# A nanobody against a ubiquitin-like domain from Stentor coeruleus

The target was a ubiquitin-like domain-containing protein from the ciliate Stentor coeruleus, and the sequence used may be only one domain of it. Its binding site spanned a helix, neighbouring strands and nearby loops.

Target sequence: MEIRIQPSEYFMSDPFTISVPYTETLENTFYTITLTLNNYQVKEMNLFYKGRKLGPMNAKLNTFGLSDGETVELRKASSSCCVLI

Starting nanobody: QVQLQESGGGLVQPGGSLRLSCAASGSDSIFDGMGWYRQPPGKQREWVATITSILIAAYADSVKGRFAISRDNAKNTVYLQMNDLKPEDTAVYYCNAVLNGRQSWGQGTQVTVSS

A model of the two together, with the target as the first chain:
Amino acid sequence: MEIRIQPSEYFMSDPFTISVPYTETLENTFYTITLTLNNYQVKEMNLFYKGRKLGPMNAKLNTFGLSDGETVELRKASSSCCVLI
Amino acid sequence: QVQLQESGGGLVQPGGSLRLSCAASGSDSIFDGMGWYRQPPGKQREWVATITSILIAAYADSVKGRFAISRDNAKNTVYLQMNDLKPEDTAVYYCNAVLNGRQSWGQGTQVTVSS
């Protein structure tokens, strides 16, 4: 399964694609993102799909209803003051 | 002291293929990530692809579907299969390895795509 990651401006990155089994954990997905972006830790990151924050970390990606080629948003964690939605 | 050595660069015509290799020495550890960056002429270094120790790969949009990254953990070696090469792929390609948040870099190998 290929998932496109759309980072927010905080991460200063263009979109990129991760090739993962759909049974892969959210934790290992974040691990891969940290090795792609290099300057950020998992605690700074949240993933959103169709406006829903993904979790917990031990959940498998297939529990979120993700399909091949879908986009997941990477947003800055702990930015509570500016969240309007 | 970690040392990374790239090989496999060269001159190729548009639509051609090259395979880059990068071997790590000076460390007994399996790197958390290994990958490739490139620096086109007159431009800043840009990320190309990364592969984790558990063999999960990530790609920049510009190379997705044309490039394939792989690694051999036993040899501490990362590979980049580059297919359907375009003039825009002309760059110095740098190997990168990450261990415990610390990055190591190779000296680079030139890839030139020209008709």

Residues are numbered sequentially along each chain, not by an antibody scheme. All structures and binding effects here were computed, so they are plausible predictions and not measurements.

On the helical side, the target's Tyr31 formed hydrogen bonds with binder Asp32 in CDR1, the first antigen-binding loop, and the target's Leu35 lay against binder Asp32, Thr50, Thr52 and Val98. On the strand side, the target's Thr17 and Ser19 paired with the backbone of CDR2. Each round changed the best nanobody so far, called the baseline, and was judged against it.

## Round 1: Asp32Glu

After Asp32Glu, the binder was predicted to bind far more loosely. Asp32 had hydrogen-bonded to the target's Tyr31 and rested against Leu35, whereas the variant could not be placed reliably. Glutamate keeps the charge but adds a methylene group, which may have upset the hydrogen-bond geometry in this setting. The starting design remained the baseline.

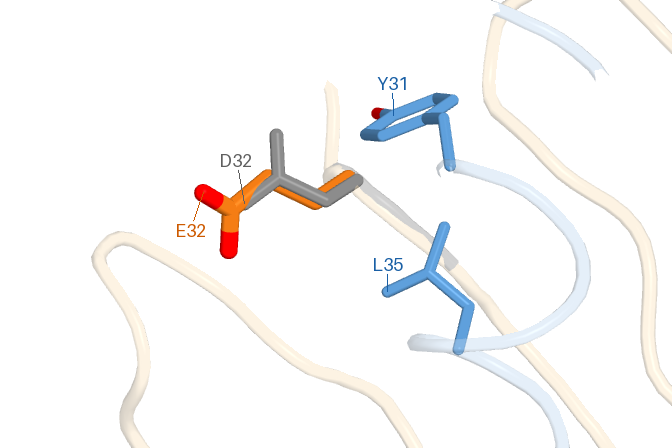
Asp32Glu overlaid on the earlier pose, with the old side chain gray, the new one orange, and the target's Tyr31 and Leu35 blue. Throughout, dashed lines are the polar contacts of just the one model drawn; the text follows the consensus of the predictions, so the two can differ.

## Round 2: Ile56Val + Asn96Arg

Ile56Val + Asn96Arg rendered the binder much less potent in the prediction, and the pair was dropped. Ile56 in CDR2 had sat against the target's Val20, Glu24 and Thr32, while Asn96 in CDR3 had no lasting contact. No dependable binding geometry emerged. Valine may have underfilled the patch, or the long, charged arginine may have disturbed CDR3.

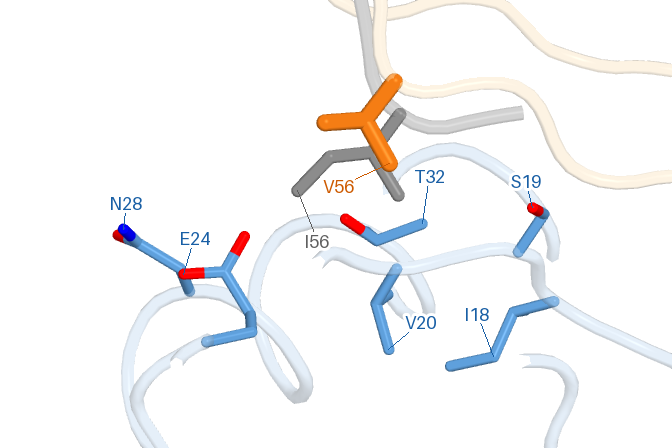
Ile56Val near the target's Val20, Glu24, Asn28 and Thr32.

## Round 3: Ser53Glu + Ala57Ser

In the Ser53Glu + Ala57Ser variant, predicted recognition of the target was better. In CDR2, Ser53 had only grazed the target's Tyr31, but the longer glutamate lay against it and formed a hydrogen bond. Ser57 kept alanine's backbone bond to the target's Ser19. The Tyr31 contact offered a plausible explanation, although neither change was tested alone. Both entered the baseline.

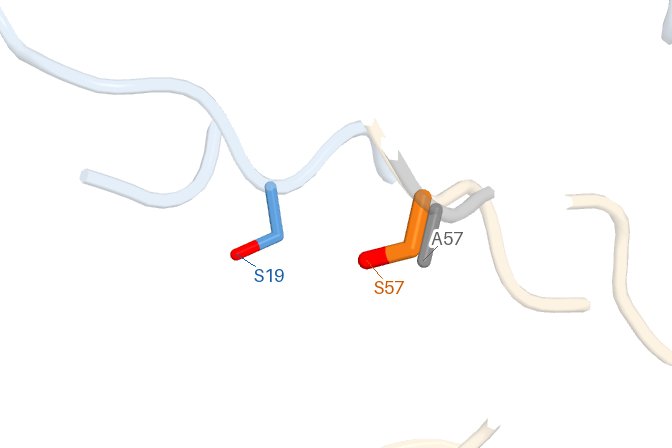
Ala57Ser beside the target's Ser19.

## Round 4: Glu53Leu

After Glu53Leu, the binder was expected to hold the target far more loosely. Glu53 had both touched and hydrogen-bonded to the target's Tyr31, and with leucine the binder's placement became uncertain. A leucine side chain cannot form hydrogen bonds, so this position may have preferred a polar group. Glu53 stayed.

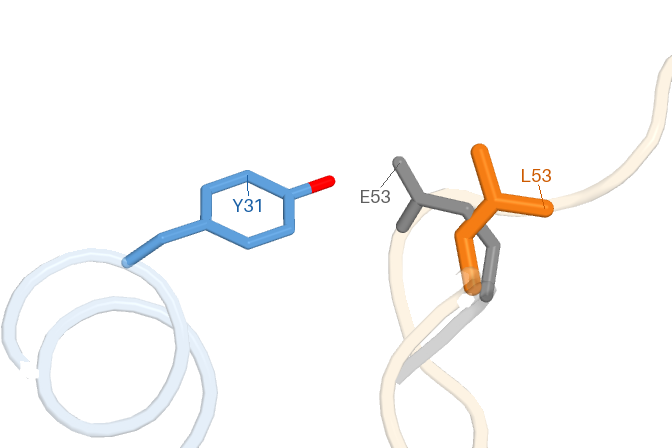
Glu53Leu beside the target's Tyr31.

## Round 5: Ala58Met

Ala58Met sharply lowered the binder's computed potency. Ala58 in CDR2 had rested on the target's Ile18, between the binder residues that paired with the target strand. The variant gave no trustworthy complex. Methionine probably needed more room than this close approach allowed, and alanine was retained.

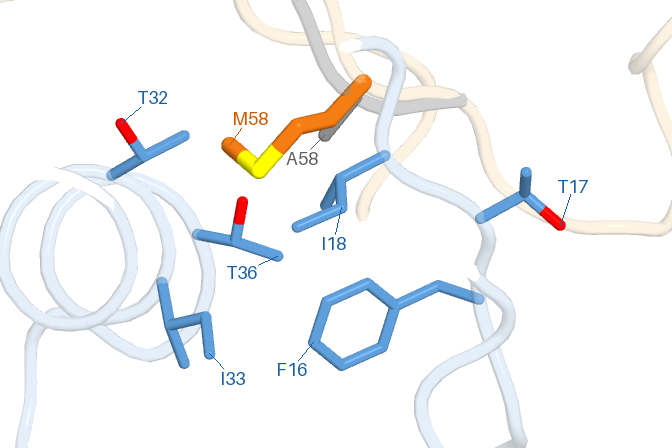
Ala58Met among the target's Phe16, Thr17, Ile18, Thr32, Ile33 and Thr36.

## Round 6: Ile56Leu

In the Ile56Leu variant, modelled recognition improved. Leucine preserved isoleucine's contacts with the target's Val20, Glu24 and Thr32 and also reached Asn28. Since the two residues are equal in size and both hydrophobic, the gain likely came from shape: leucine branches one carbon farther from the backbone. Leu56 joined the baseline.

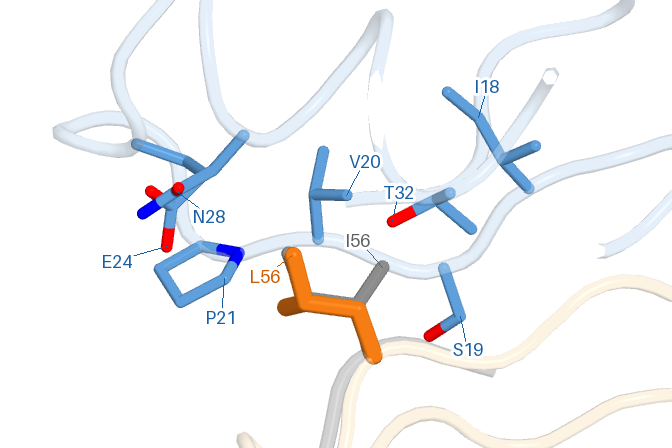
Ile56Leu amid the target's Val20, Glu24, Asn28 and Thr32.

## Round 7: Leu56Phe

After Leu56Phe, predicted binding was much looser. Leucine had fitted against the target's Val20, Glu24, Asn28 and Thr32, but the phenylalanine variant found no convincing position on the target. A rigid ring may have been too large for this space between strand and helix. The baseline kept leucine.

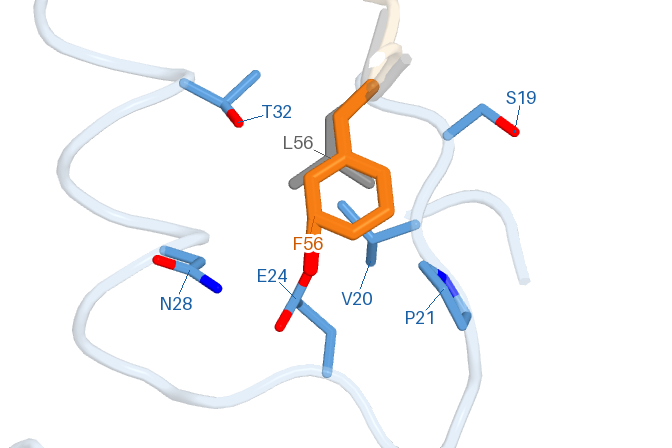
Leu56Phe facing the target's Val20, Glu24, Asn28 and Thr32.

## Round 8: Asp32Glu

Asp32Glu, now made on the updated baseline, left the binder's predicted potency about the same. Here Asp32 had only leaned on the target's Leu35, and glutamate brushed Tyr31 and Leu35. Unlike in round 1, aspartate had no hydrogen bond to lose, which may explain why an identical change had such a different cost. It was not carried forward.

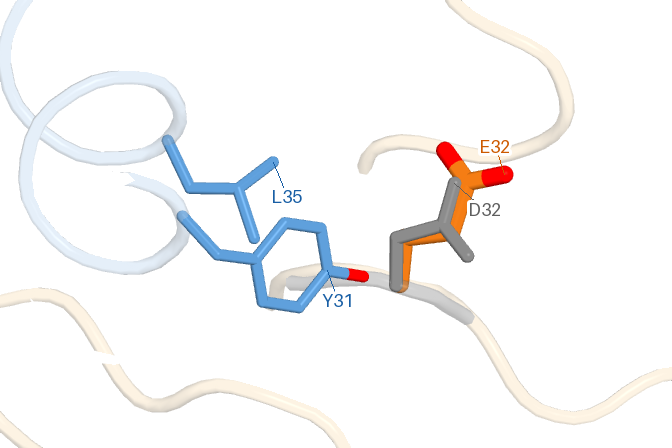
Asp32Glu next to the target's Tyr31 and Leu35.

## Round 9: Leu55Gly + Leu56Ile

In the Leu55Gly + Leu56Ile variant, computed recognition was far poorer. Ile56 no longer reached the target's Asn28, and binder Thr52 lost touch with Tyr31. New hydrogen bonds from binder Asp32 and Gln103 to the target's Tyr31 and Asn38, respectively, did not compensate, nor did a contact from binder Asp61 to target Pro15.

Reversing round 6 probably accounted for part of the loss. Position 55 had no persistent target contact in either form, but glycine may have made CDR2 too flexible. Neither change was kept.

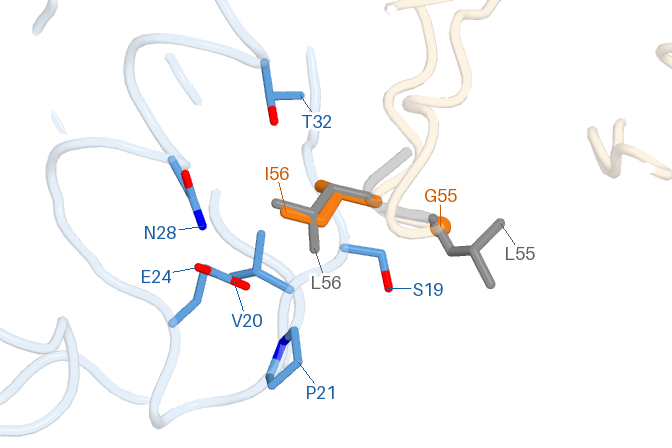
Leu55Gly + Leu56Ile with the target's Val20, Glu24, Asn28 and Thr32.

## Round 10: Ile54Glu + Leu56Met

After Ile54Glu + Leu56Met, the binder was predicted to bind much more weakly. Both original CDR2 residues had touched the target's Asn28, and Leu56 had also covered Val20, Glu24 and Thr32. The new complex was too uncertain to interpret. Glutamate might have been repelled by the target's Glu24, or flexible methionine might have fitted less snugly. The baseline stood.

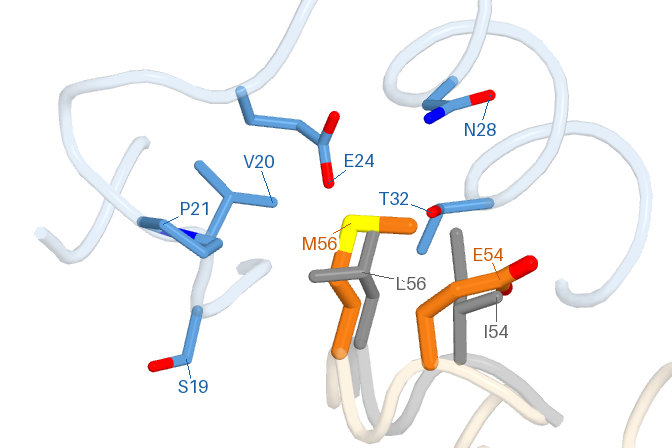
Ile54Glu + Leu56Met near the target's Val20, Glu24, Asn28 and Thr32.

## Round 11: Ile54Leu

Ile54Leu rendered the modelled binder neither clearly more nor clearly less potent. Leucine maintained the contact with the target's Asn28 and added one with Tyr31. The position apparently accepted either hydrophobic isomer, and extra contact did not guarantee a gain. Ile54 remained.

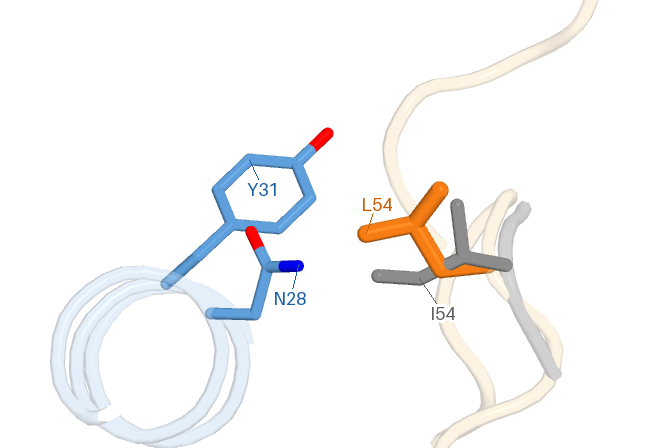
Ile54Leu beside the target's Asn28 and Tyr31.

## Round 12: Gly33Ser + Ser57Asp

In the Gly33Ser + Ser57Asp variant, predicted recognition fell steeply. Gly33 in CDR1 had lightly touched the target's Leu35, and Ser57 had paired with the backbone of Ser19. The variant had no well-defined bound arrangement. A side chain at 33 may have altered the loop's shape, or aspartate, a poor strand former, may have weakened the pairing. Both were discarded.

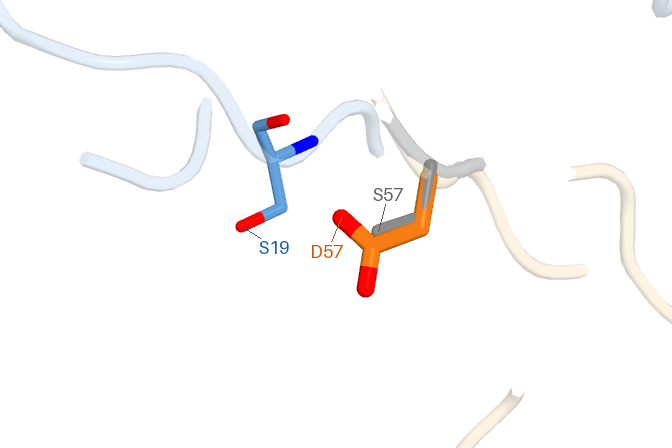
Ser57Asp overlaid on the earlier pose, beside the target's Ser19.

## Round 13: Thr50Leu + Ser57Leu

After Thr50Leu + Ser57Leu, expected binding was far looser. In CDR2, Leu50 retained threonine's contact with the target's Leu35 and added Thr36, while Leu57 preserved the backbone bond to Ser19. Binder Gln103 gained a hydrogen bond to target Asn38, and binder Thr52 parted from target Tyr31. These contacts did not explain so large a loss. The baseline was unchanged.

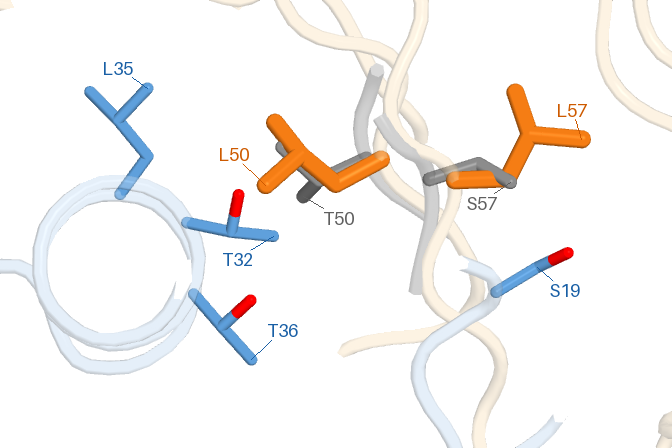
Thr50Leu + Ser57Leu with the target's Ser19, Thr32, Leu35 and Thr36.

## Round 14: Leu56Asn + Tyr59Trp

Leu56Asn + Tyr59Trp rendered the binder more potent in the prediction. Asn56 gave up leucine's contact with the target's Asn28, but still lay against Val20 and Thr32 and now hydrogen-bonded to Glu24 and Thr32. Asparagine branches like leucine, and its amide plausibly suited this partly polar patch.

Farther along CDR2, Trp59 kept tyrosine's backbone bond to the target's Thr17 and spread its larger ring over Glu2, Thr17 and Ser19. Binder Lys64 lost its salt bridge to Glu2 and its contact with Thr17, and binder Thr52 no longer met target Tyr31. Either change, or both, could have produced the net gain, and both entered the baseline.

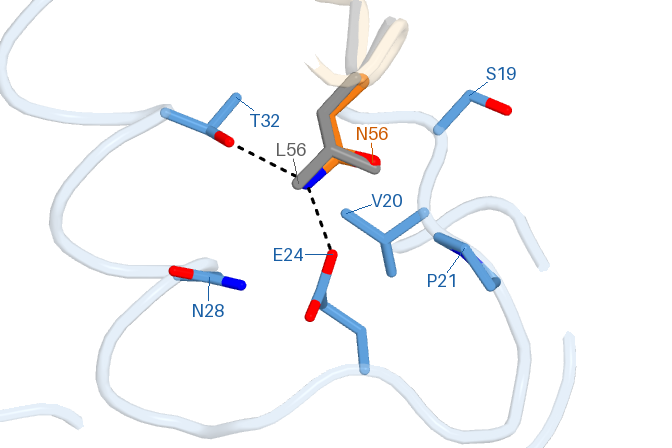
Leu56Asn among the target's Val20, Glu24, Asn28 and Thr32.

## Round 15: Gly33Trp + Ser57Phe

In the Gly33Trp + Ser57Phe variant, modelled recognition was much poorer. Large rings replaced a glycine that had skimmed the target's Leu35 and a serine whose backbone had bonded to Ser19. The binder could no longer be positioned with confidence. Crowding at either site was a possible cause, and the pair was rejected.

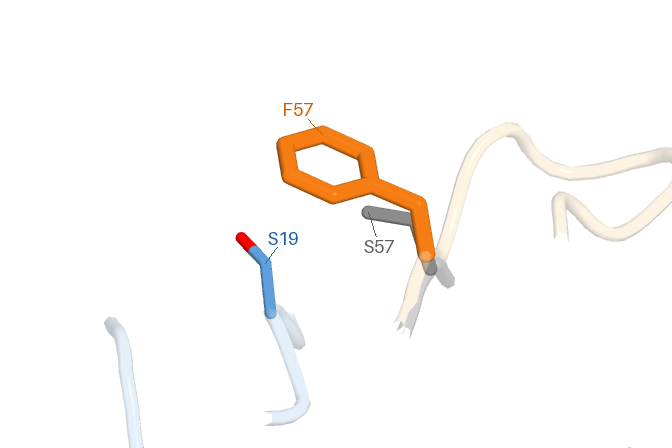
Ser57Phe beside the target's Ser19.

## Round 16: Gly33Met + Glu53His

After Gly33Met + Glu53His, the binder was computed to bind far more loosely. Met33 pressed on the target's Leu35, which glycine had scarcely reached. His53 lay against the target's Tyr31 and hydrogen-bonded to it, whereas Glu53 made only a glancing contact in this baseline. However, binder Thr50 and Val98 both lost Leu35. Methionine may have displaced them, although its effect was not separated from that of histidine. Neither change was adopted.

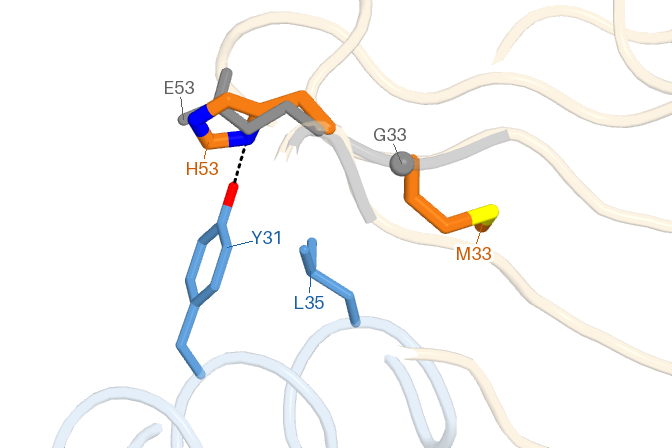
Gly33Met + Glu53His against the target's Tyr31 and Leu35.

## The final design: Ser53Glu + Ile56Asn + Ala57Ser + Tyr59Trp

The best design was the baseline reached in round 14. It was predicted to bind far better than the starting nanobody, and its interface was modelled with confidence.

Final sequence: QVQLQESGGGLVQPGGSLRLSCAASGSDSIFDGMGWYRQPPGKQREWVATITEILNSAWADSVKGRFAISRDNAKNTVYLQMNDLKPEDTAVYYCNAVLNGRQSWGQGTQVTVSS

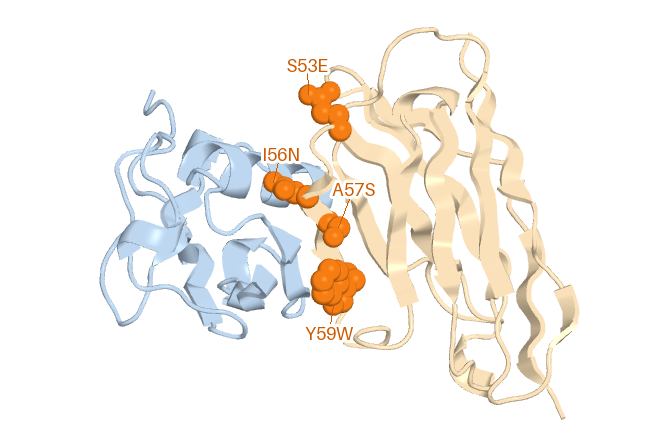
The whole final complex, with the target pale blue, the binder pale orange, and side chains that differ from the start as orange spheres.

## What this target wants from a binder

Along the target's strand, the predictions favoured backbone pairing of binder positions 57 and 59 with Ser19 and Thr17, with a small alanine between them at 58. At binder position 56 they favoured a medium-sized side chain branched away from the backbone: leucine, or better still asparagine in combination with Trp59.

Along the helix, they favoured keeping the target's Leu35 surrounded by binder Asp32, Thr50, Thr52 and Val98, with a polar residue at 53 near target Tyr31 and isoleucine or leucine at 54 against target Asn28. Binder Trp47 on target Phe16 and Thr36, binder Asp61 salt-bridged to target Arg4, and binder Gln103 hydrogen-bonded to target Asn38 completed the interface, though none was varied.

The predictions argued directly against leucine at binder position 53, phenylalanine at 56 and methionine at 58, while the cost of glutamate at 32 depended on the rest of the design. On the weaker evidence of paired changes, they also favoured leaving the binder's Gly33, Thr50, Leu55 and Asn96 alone, avoiding a negative charge at 54, and keeping 57 small and uncharged.